The target was a bacterial small CPxCG-related zinc finger protein.

Target sequence: MNRIDRAFDTRPDLEREWLQDNTWCDACGEADLGMTSPYEYEQDGRIYVEGQCRRCGRQVRSEVKVENAG

Starting nanobody, with residues numbered sequentially along each chain: QVQLQESGGGLVQAGSSLRLACAATGSTSRIGLMGWYRQAPGKQRGMVAIILTSGRTSYADSVKGRFTISRDNAKNTVYLQMNSLKPEDTATYYCHAASSRPSIPFYGEGYYWGQGTQVTVSS

Backbone model:
């Protein structure tokens, strides 16, 4: 329910580029169209990067799941 | 899932070179970003270098001109050539990878970290 803002701009530049490019748009039915105006937040213990599809402008959201390699 | 294994760390004198390697195994077909981060005691983990599948690279200002990241996409292995090492380069170096996850309806990324390899540079 409540969102906790995260500082997307503190990520390294190529990581920000990867996150903005590596997207799925439900409206277009296509991967990797990219997003504009990325916004990072945490909700219910999950981290999301959200923006607008570069093709259609509809909302797209990616979950960033941190995995521990043992 | 992806497993990362670093190698190549050690103790060297200032001015020396080292080459780190990190091999990714498991579900590696969707890895699009690999890189190296480092952490000295009492400091936060910071980016050293990252490389995309395309070959595009980025470096921390403190290592530009001295360190070179490269990648063998066929082996899913990333390398860090560290030249002109300084005592301030002393840290645990962690391999990092990001891969896309084929989860529907929510697309996501998996971020992976290695266990770390120690680099110690004596004056």
């Amino acid at each position: 329910m409540n969102r906790i803002d995260r500082a997307f701009d503190t990520r390294p530049d190529l990581e920000r580029e990867w996150l903005q490019d590596n997207t799925w748009c439900d409206a277009c039915g296509e991967a990797d169209l990219g997003m504009t105006s990325p916004y990072e937040y945490e909700q219910d213990g999950r981290i999301y990067v959200e923006g607008q599809c570069r093709r259609c402008g509809r909302q797209v959201r990616s979950e960033v799941k941190v995995e521990n390699a043992g | 899932q992806v497993q990362l294994q670093e190698s190549g760390g050690g103790l060297v004198q200032a001015g020396s070179s080292l080459r780190l390697a990190c091999a990714a195994t498991g579900s590696t077909s969707r890895i699009g970003l690999m890189g190296w981060y480092r952490q000295a005691p009492g400091k936060q983990r910071g980016m050293v270098a990252i490389i995309l599948t395309s070959g595009r690279t980025s470096y921390a200002d403190s290592v530009k001109g001295r360190f070179t990241i490269s990648r063998d996409n066929a082996k899913n292995t990333v390398y860090l050539q560290m030249n002109s090492l300084k005592p301030e380069d002393t840290a645990t170096y962690y391999c990092h990878a990001a891969s896309s996850r084929p989860s529907i309806p929510f697309y996501g990324e998996g971020y992976y970290w290695g266990q770390g390899t120690q680099v110690t540079v004596s004056s």

All structures and changes in binding described here were computed predictions, and none was measured.

The first trial made the substitution G110S in the binder's CDR3, where glycine only grazed the target's K65. The modelled interface improved greatly, and this design became the baseline, the running best on which further trials were built. Serine lay against target E67 and hydrogen-bonded to it, while other CDR3 residues gained hydrogen bonds to target N22, S62 and E63. A less flexible backbone may have helped settle the loop.

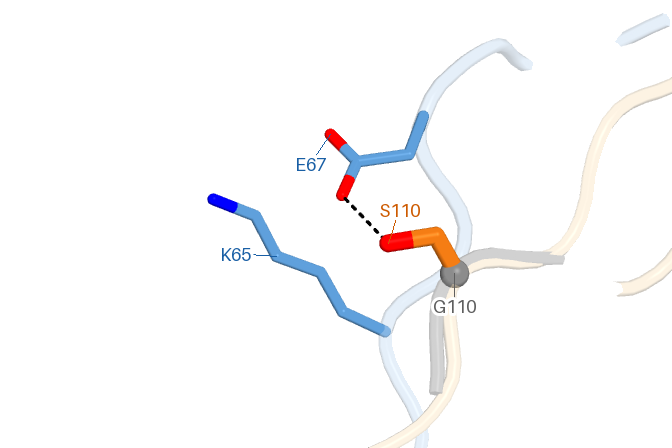
G110S beside target K65 and E67, with the old side chain gray, the new one orange and target residues blue. In every panel, a dashed line is a polar contact in that particular model; a bond that most other predictions lack is treated as absent in the text.

The next trial combined A98F, S100F and Y112T in CDR3. The alanine had touched target W18, the serine had skimmed W18 and N22, and the tyrosine had rested on E67. The design scored far below the baseline. Both phenylalanines reached target W18, but threonine hardly met E67, and CDR3 lost hydrogen bonds to N22 and E63. Added bulk may have displaced the loop, though no single substitution could be blamed.

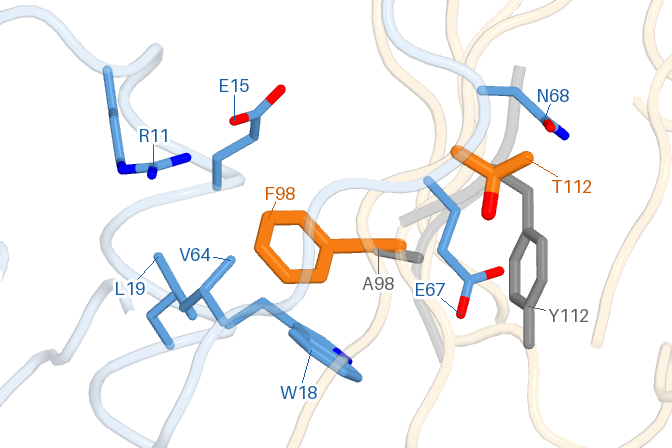
A98F and Y112T with target E15, W18, L19, V64, E67 and N68.

G108Y replaced a CDR3 glycine whose backbone hydrogen-bonded to target N22. The predicted loss was large. Tyrosine leaned on target E63, but the backbone bond disappeared, as did the links from binder R101 to E63. This part of the loop probably could not house a ring without rearranging.

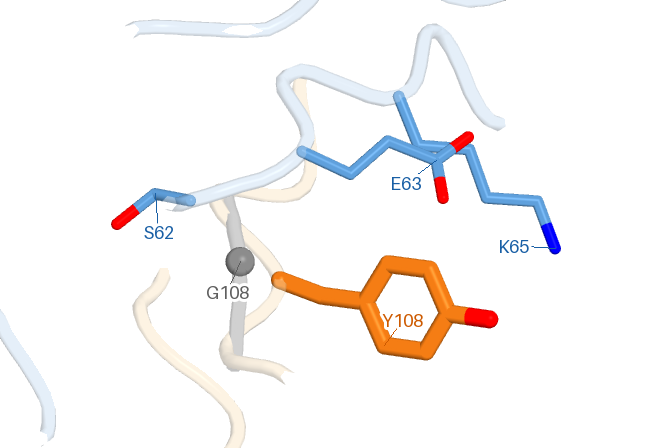
G108Y near target S62, E63 and K65.

R101K changed a CDR3 arginine that touched target K65 and held E63 through a salt bridge and a hydrogen bond to its backbone. The substitution was expected to hurt. Lysine kept the charge but found no lasting contact, suggesting that arginine's reach and branched hydrogen-bonding head mattered in this baseline.

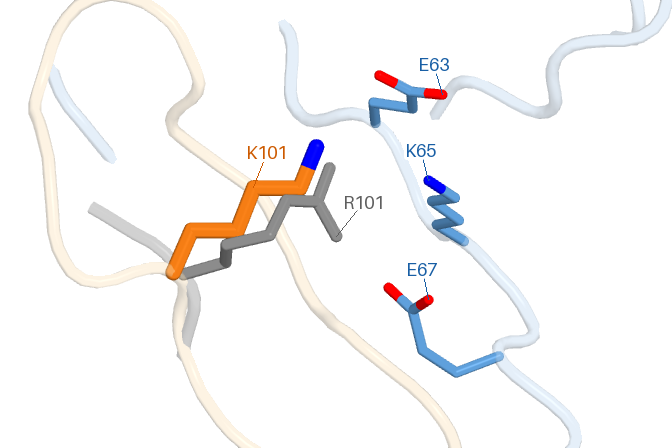
R101K with target E63, K65 and E67.

P105G, Y107R and E109S came together in CDR3. The proline had no stable partner, the tyrosine lay along target N22, T23 and W24, and the glutamate touched W18 and L19 while hydrogen-bonding to N22 and S62. The modelled interface deteriorated. Arginine preserved the tyrosine's contacts and added a salt bridge to target D32, whereas serine gave up W18, L19 and S62. Uncovering the hydrophobic W18 and L19 was a plausible cost, though the trial did not isolate it.

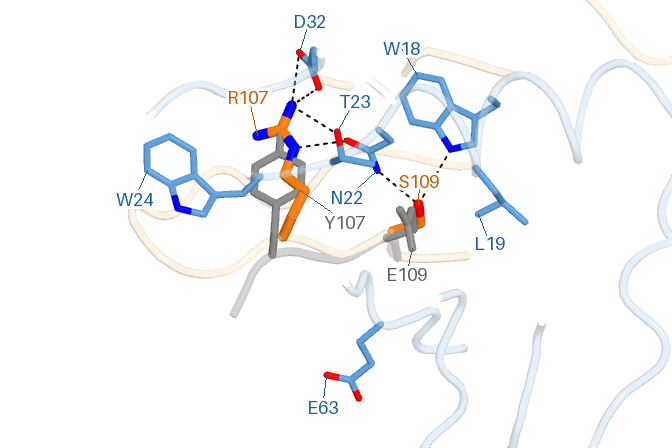
Y107R and E109S among target W18, L19, N22, W24 and D32.

P102F altered a CDR3 proline that made no consistent contact with the target. It was predicted to strengthen binding and joined the baseline. Phenylalanine reached target N22, T23, W24 and A31, probably extending the interface by covering loop surface that proline had left unused.

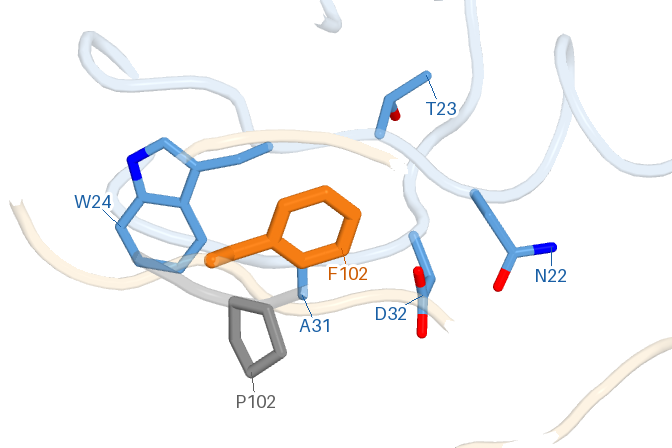
P102F beside target N22, T23, W24 and A31.

Another trial joined S58Q in CDR2 with S99A and Y107R in CDR3. The old side chains had respectively touched target L14, brushed W18 and rested on W24. The prediction was essentially unchanged, so the baseline stayed. Glutamine spread across target P12, D13 and L14, alanine remained marginal, and arginine added a salt bridge to D26. Contacts lost by binder I50 and W113 may have offset these additions.

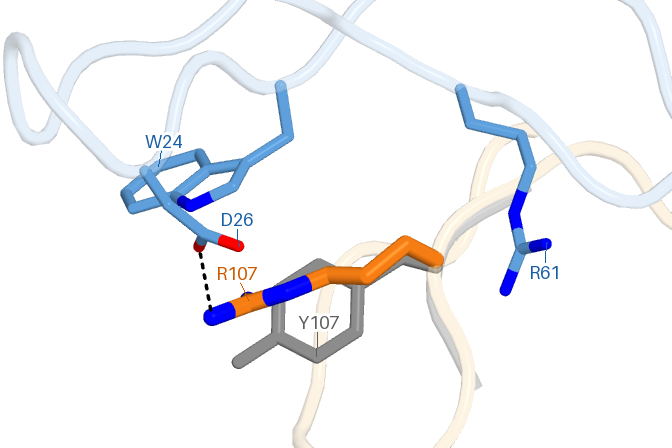
Y107R with target W24, D26 and R61.

S58Q was then tried with E109F and S110I in CDR3. In the baseline, binder S58 touched target L14, binder E109 lay against target W18 and L19, and binder S110 hydrogen-bonded to target E67. The result was a predicted gain, and all three were carried forward. Glutamine hydrogen-bonded to the target backbone at D13 and L14, phenylalanine nestled among W18, L19, N22 and S62, and isoleucine touched E67 without the hydrogen bond. A ring plausibly suited the W18 and L19 surface better than a charge, but the credit belonged to the combination.

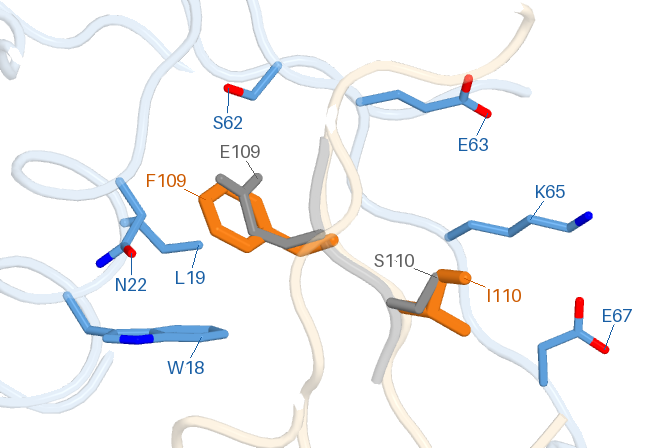
E109F and S110I with target W18, L19, N22, S62 and E67.

Y111G removed a CDR3 side chain that hydrogen-bonded to target E15 and lay across E15, V64 and V66. It scored below the baseline. The backbone bonds to target K65 and E67 survived, so the loss probably came from the missing side chain, which had bridged the target's helix and strand.

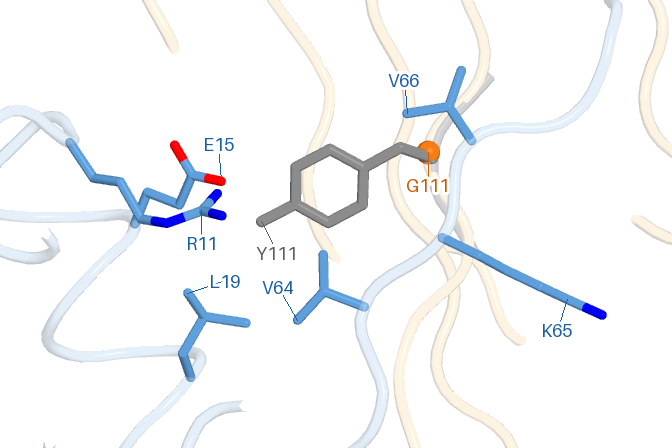
Y111G near target E15, V64, K65 and V66.

In CDR2, I50P replaced an isoleucine touching target P12, L14 and E15. The modelled interface held about level, and the substitution was not kept. Proline retained only target L14, suggesting that the other contacts contributed little.

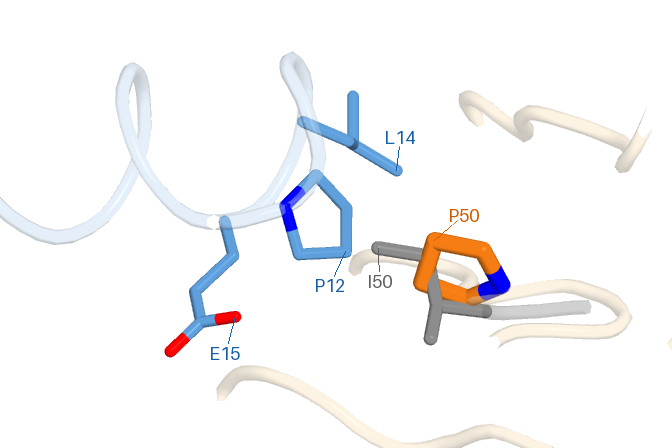
I50P beside target P12, L14 and E15.

G108S changed the CDR3 glycine that now only skirted target S62 and E63. It was predicted to weaken binding. Serine made little contact itself, while binder F102 lost target N22 and T23 to binder Y107, and binder F106 left target E63. Since both a small and a large replacement fared poorly, the loop's shape may have depended on glycine.

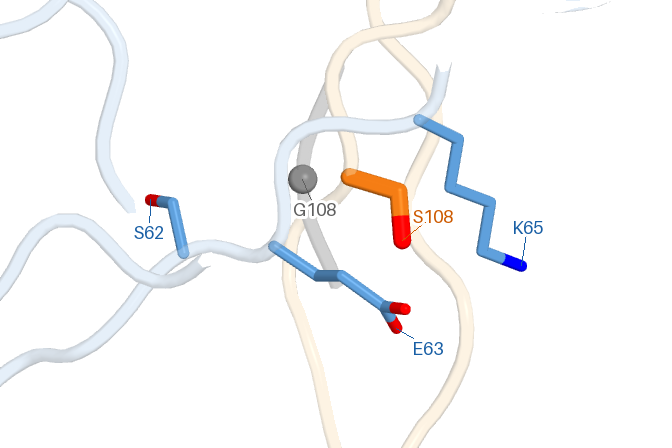
G108S with target S62, E63 and K65.

F102S exchanged the CDR3 ring covering target N22, T23 and W24 for a small polar group. A predicted loss followed. Serine had no persistent partner, supporting the idea that this position needed a large side chain to reach the target's loop.

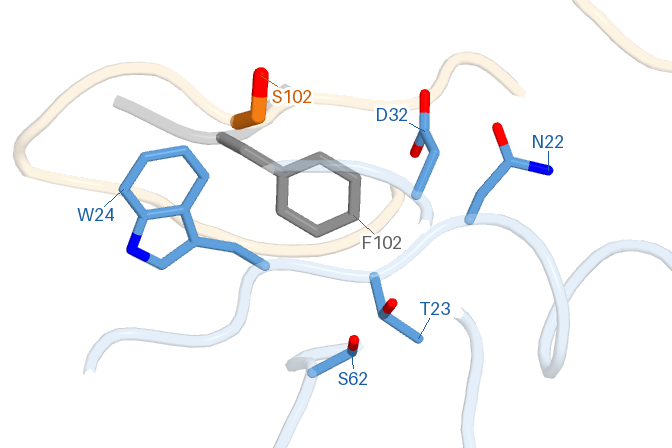
F102S near target N22, T23 and W24.

F109R put a positive charge where the CDR3 phenylalanine met target W18, L19, N22 and S62. The modelled interface deteriorated sharply. Arginine still touched target W18 and L19, and it hydrogen-bonded to S62 and the backbone of L19 and N22. Those bonds probably could not repay the cost of pulling a charge out of water into a partly hydrophobic site.

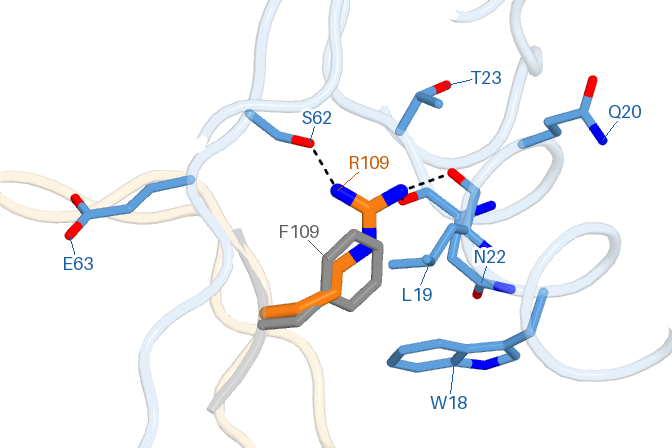
F109R among target W18, L19, N22 and S62.

Q58L replaced the CDR2 glutamine that touched target P12, D13 and L14 and bonded to the backbone there. The design scored about even with the baseline and was not adopted. Leucine covered the same residues without hydrogen bonds, so filling the space may have been enough.

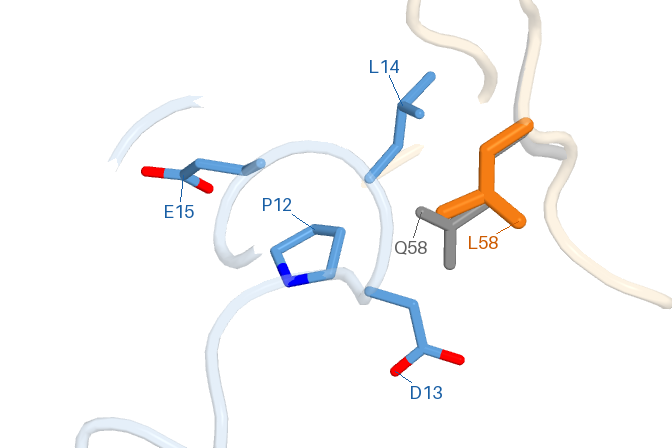
Q58L beside target P12, D13 and L14.

F109W, Y111F and Y112E changed three CDR3 aromatics. The first had sat by target W18 and L19, the second by E15, V64 and V66, and the third on E67. Predicted binding hardly moved, and the baseline stood. Tryptophan reached further, to target V49 and V64. Phenylalanine lost the hydrogen bond to target E15 but gained L19, and glutamate bonded to N68 while sitting near the like-charged E67. Gains and costs may have cancelled.

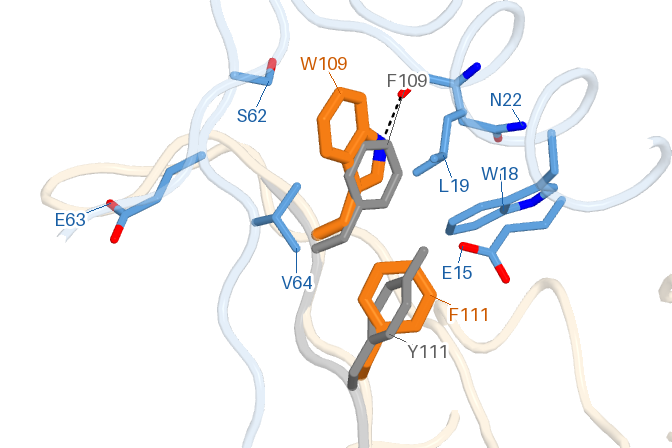
F109W and Y111F with target E15, W18, L19, N22 and V64.

F106V shortened a CDR3 residue lying against target E63 and K65. This was expected to hurt. Valine kept only E63, and binder F102 lost target N22 and T23, hinting that the ring had also helped position the loop.

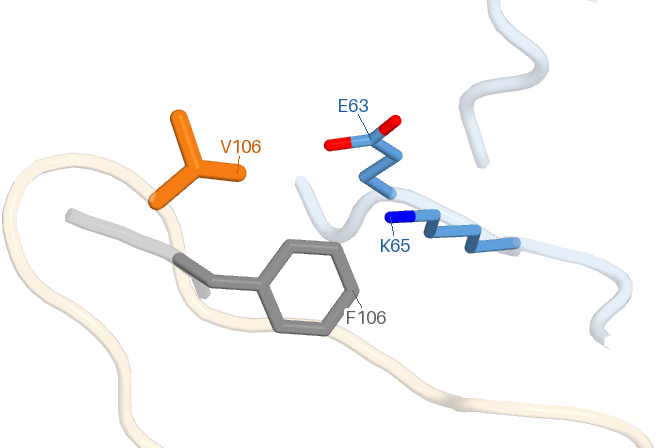
F106V near target E63 and K65.

G32A in CDR1, T57S in CDR2 and F106Y in CDR3 were tried together. The glycine had lightly brushed target W18, the threonine had grazed L14, and the phenylalanine had covered E63 and K65. The design scored below the baseline. Alanine met target W18 more fully, but tyrosine scarcely reached E63, and binder F102 again lost target N22 and T23. The added hydroxyl may have shifted the loop, although its effect was not isolated.

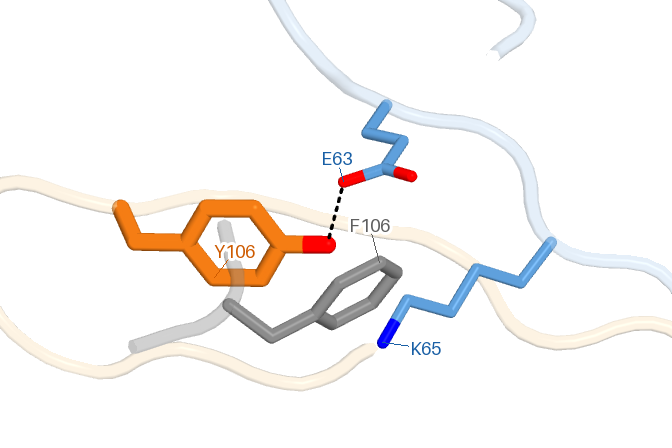
F106Y with target E63 and K65, the old binder laid onto the new pose.

F106I put a branched aliphatic side chain in place of the same ring on target E63 and K65. It was predicted to weaken binding. Isoleucine made no sustained contact, suggesting that hydrophobicity alone could not replace phenylalanine's length and flat face.

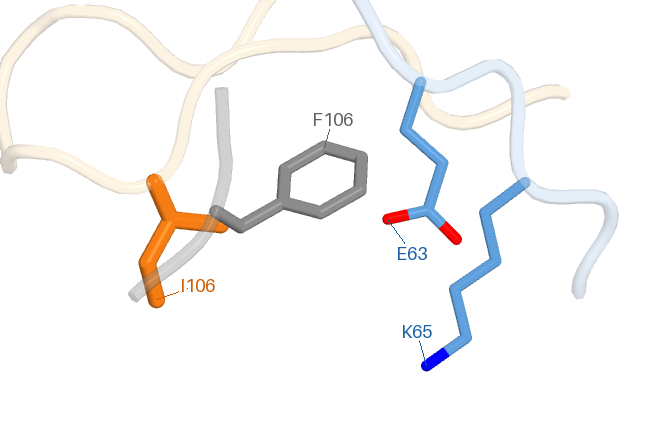
F106I beside target E63 and K65.

The best design overall came from the eighth trial and carried S58Q, P102F, E109F and G110I relative to the start. It scored far above the starting nanobody, and its interface was predicted with confidence.

Final sequence: QVQLQESGGGLVQAGSSLRLACAATGSTSRIGLMGWYRQAPGKQRGMVAIILTSGRTQYADSVKGRFTISRDNAKNTVYLQMNSLKPEDTATYYCHAASSRFSIPFYGFIYYWGQGTQVTVSS

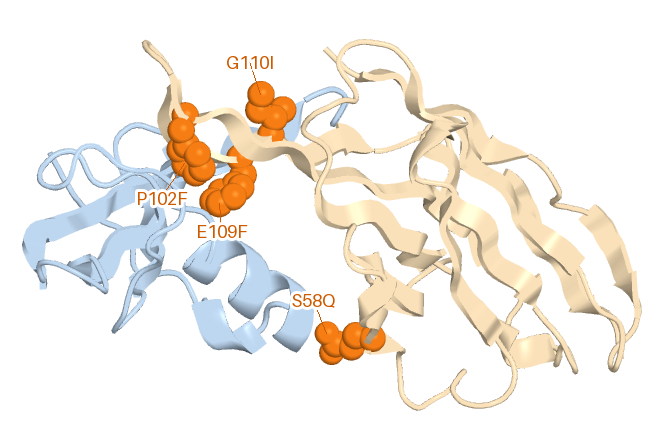
The final complex, with the target pale blue, the binder pale orange and side chains that differ from the start as orange spheres.

For this target, the predictions favored a CDR3 whose backbone, at binder positions 107, 109 and 111, paired with the target strand at E63, K65 and E67. Around that pairing they favored aromatic side chains: binder F102 on the target's N22 to W24 loop, binder F106 over target E63 and K65, a ring at binder 109 against target W18 and L19, and another at binder 111 across target E15, V64 and V66. Within the binder, glycine was preferred at 108 and arginine over lysine at 101. At 110, serine scored far above glycine, and isoleucine served within a combination.

CDR2 covered the target around P12 and L14, with a salt bridge from binder R56 to target E17, and it tolerated the substitutions tried at 50 and 58. The predictions argued against arginine at binder 109, stripping the rings from 102 or 111, replacing F106 or G108, and the combination of bulk at 98 and 100 with threonine at 112. Extra polar contacts did not reliably help, and the favored designs kept their aromatic contacts and the fit of CDR3 intact.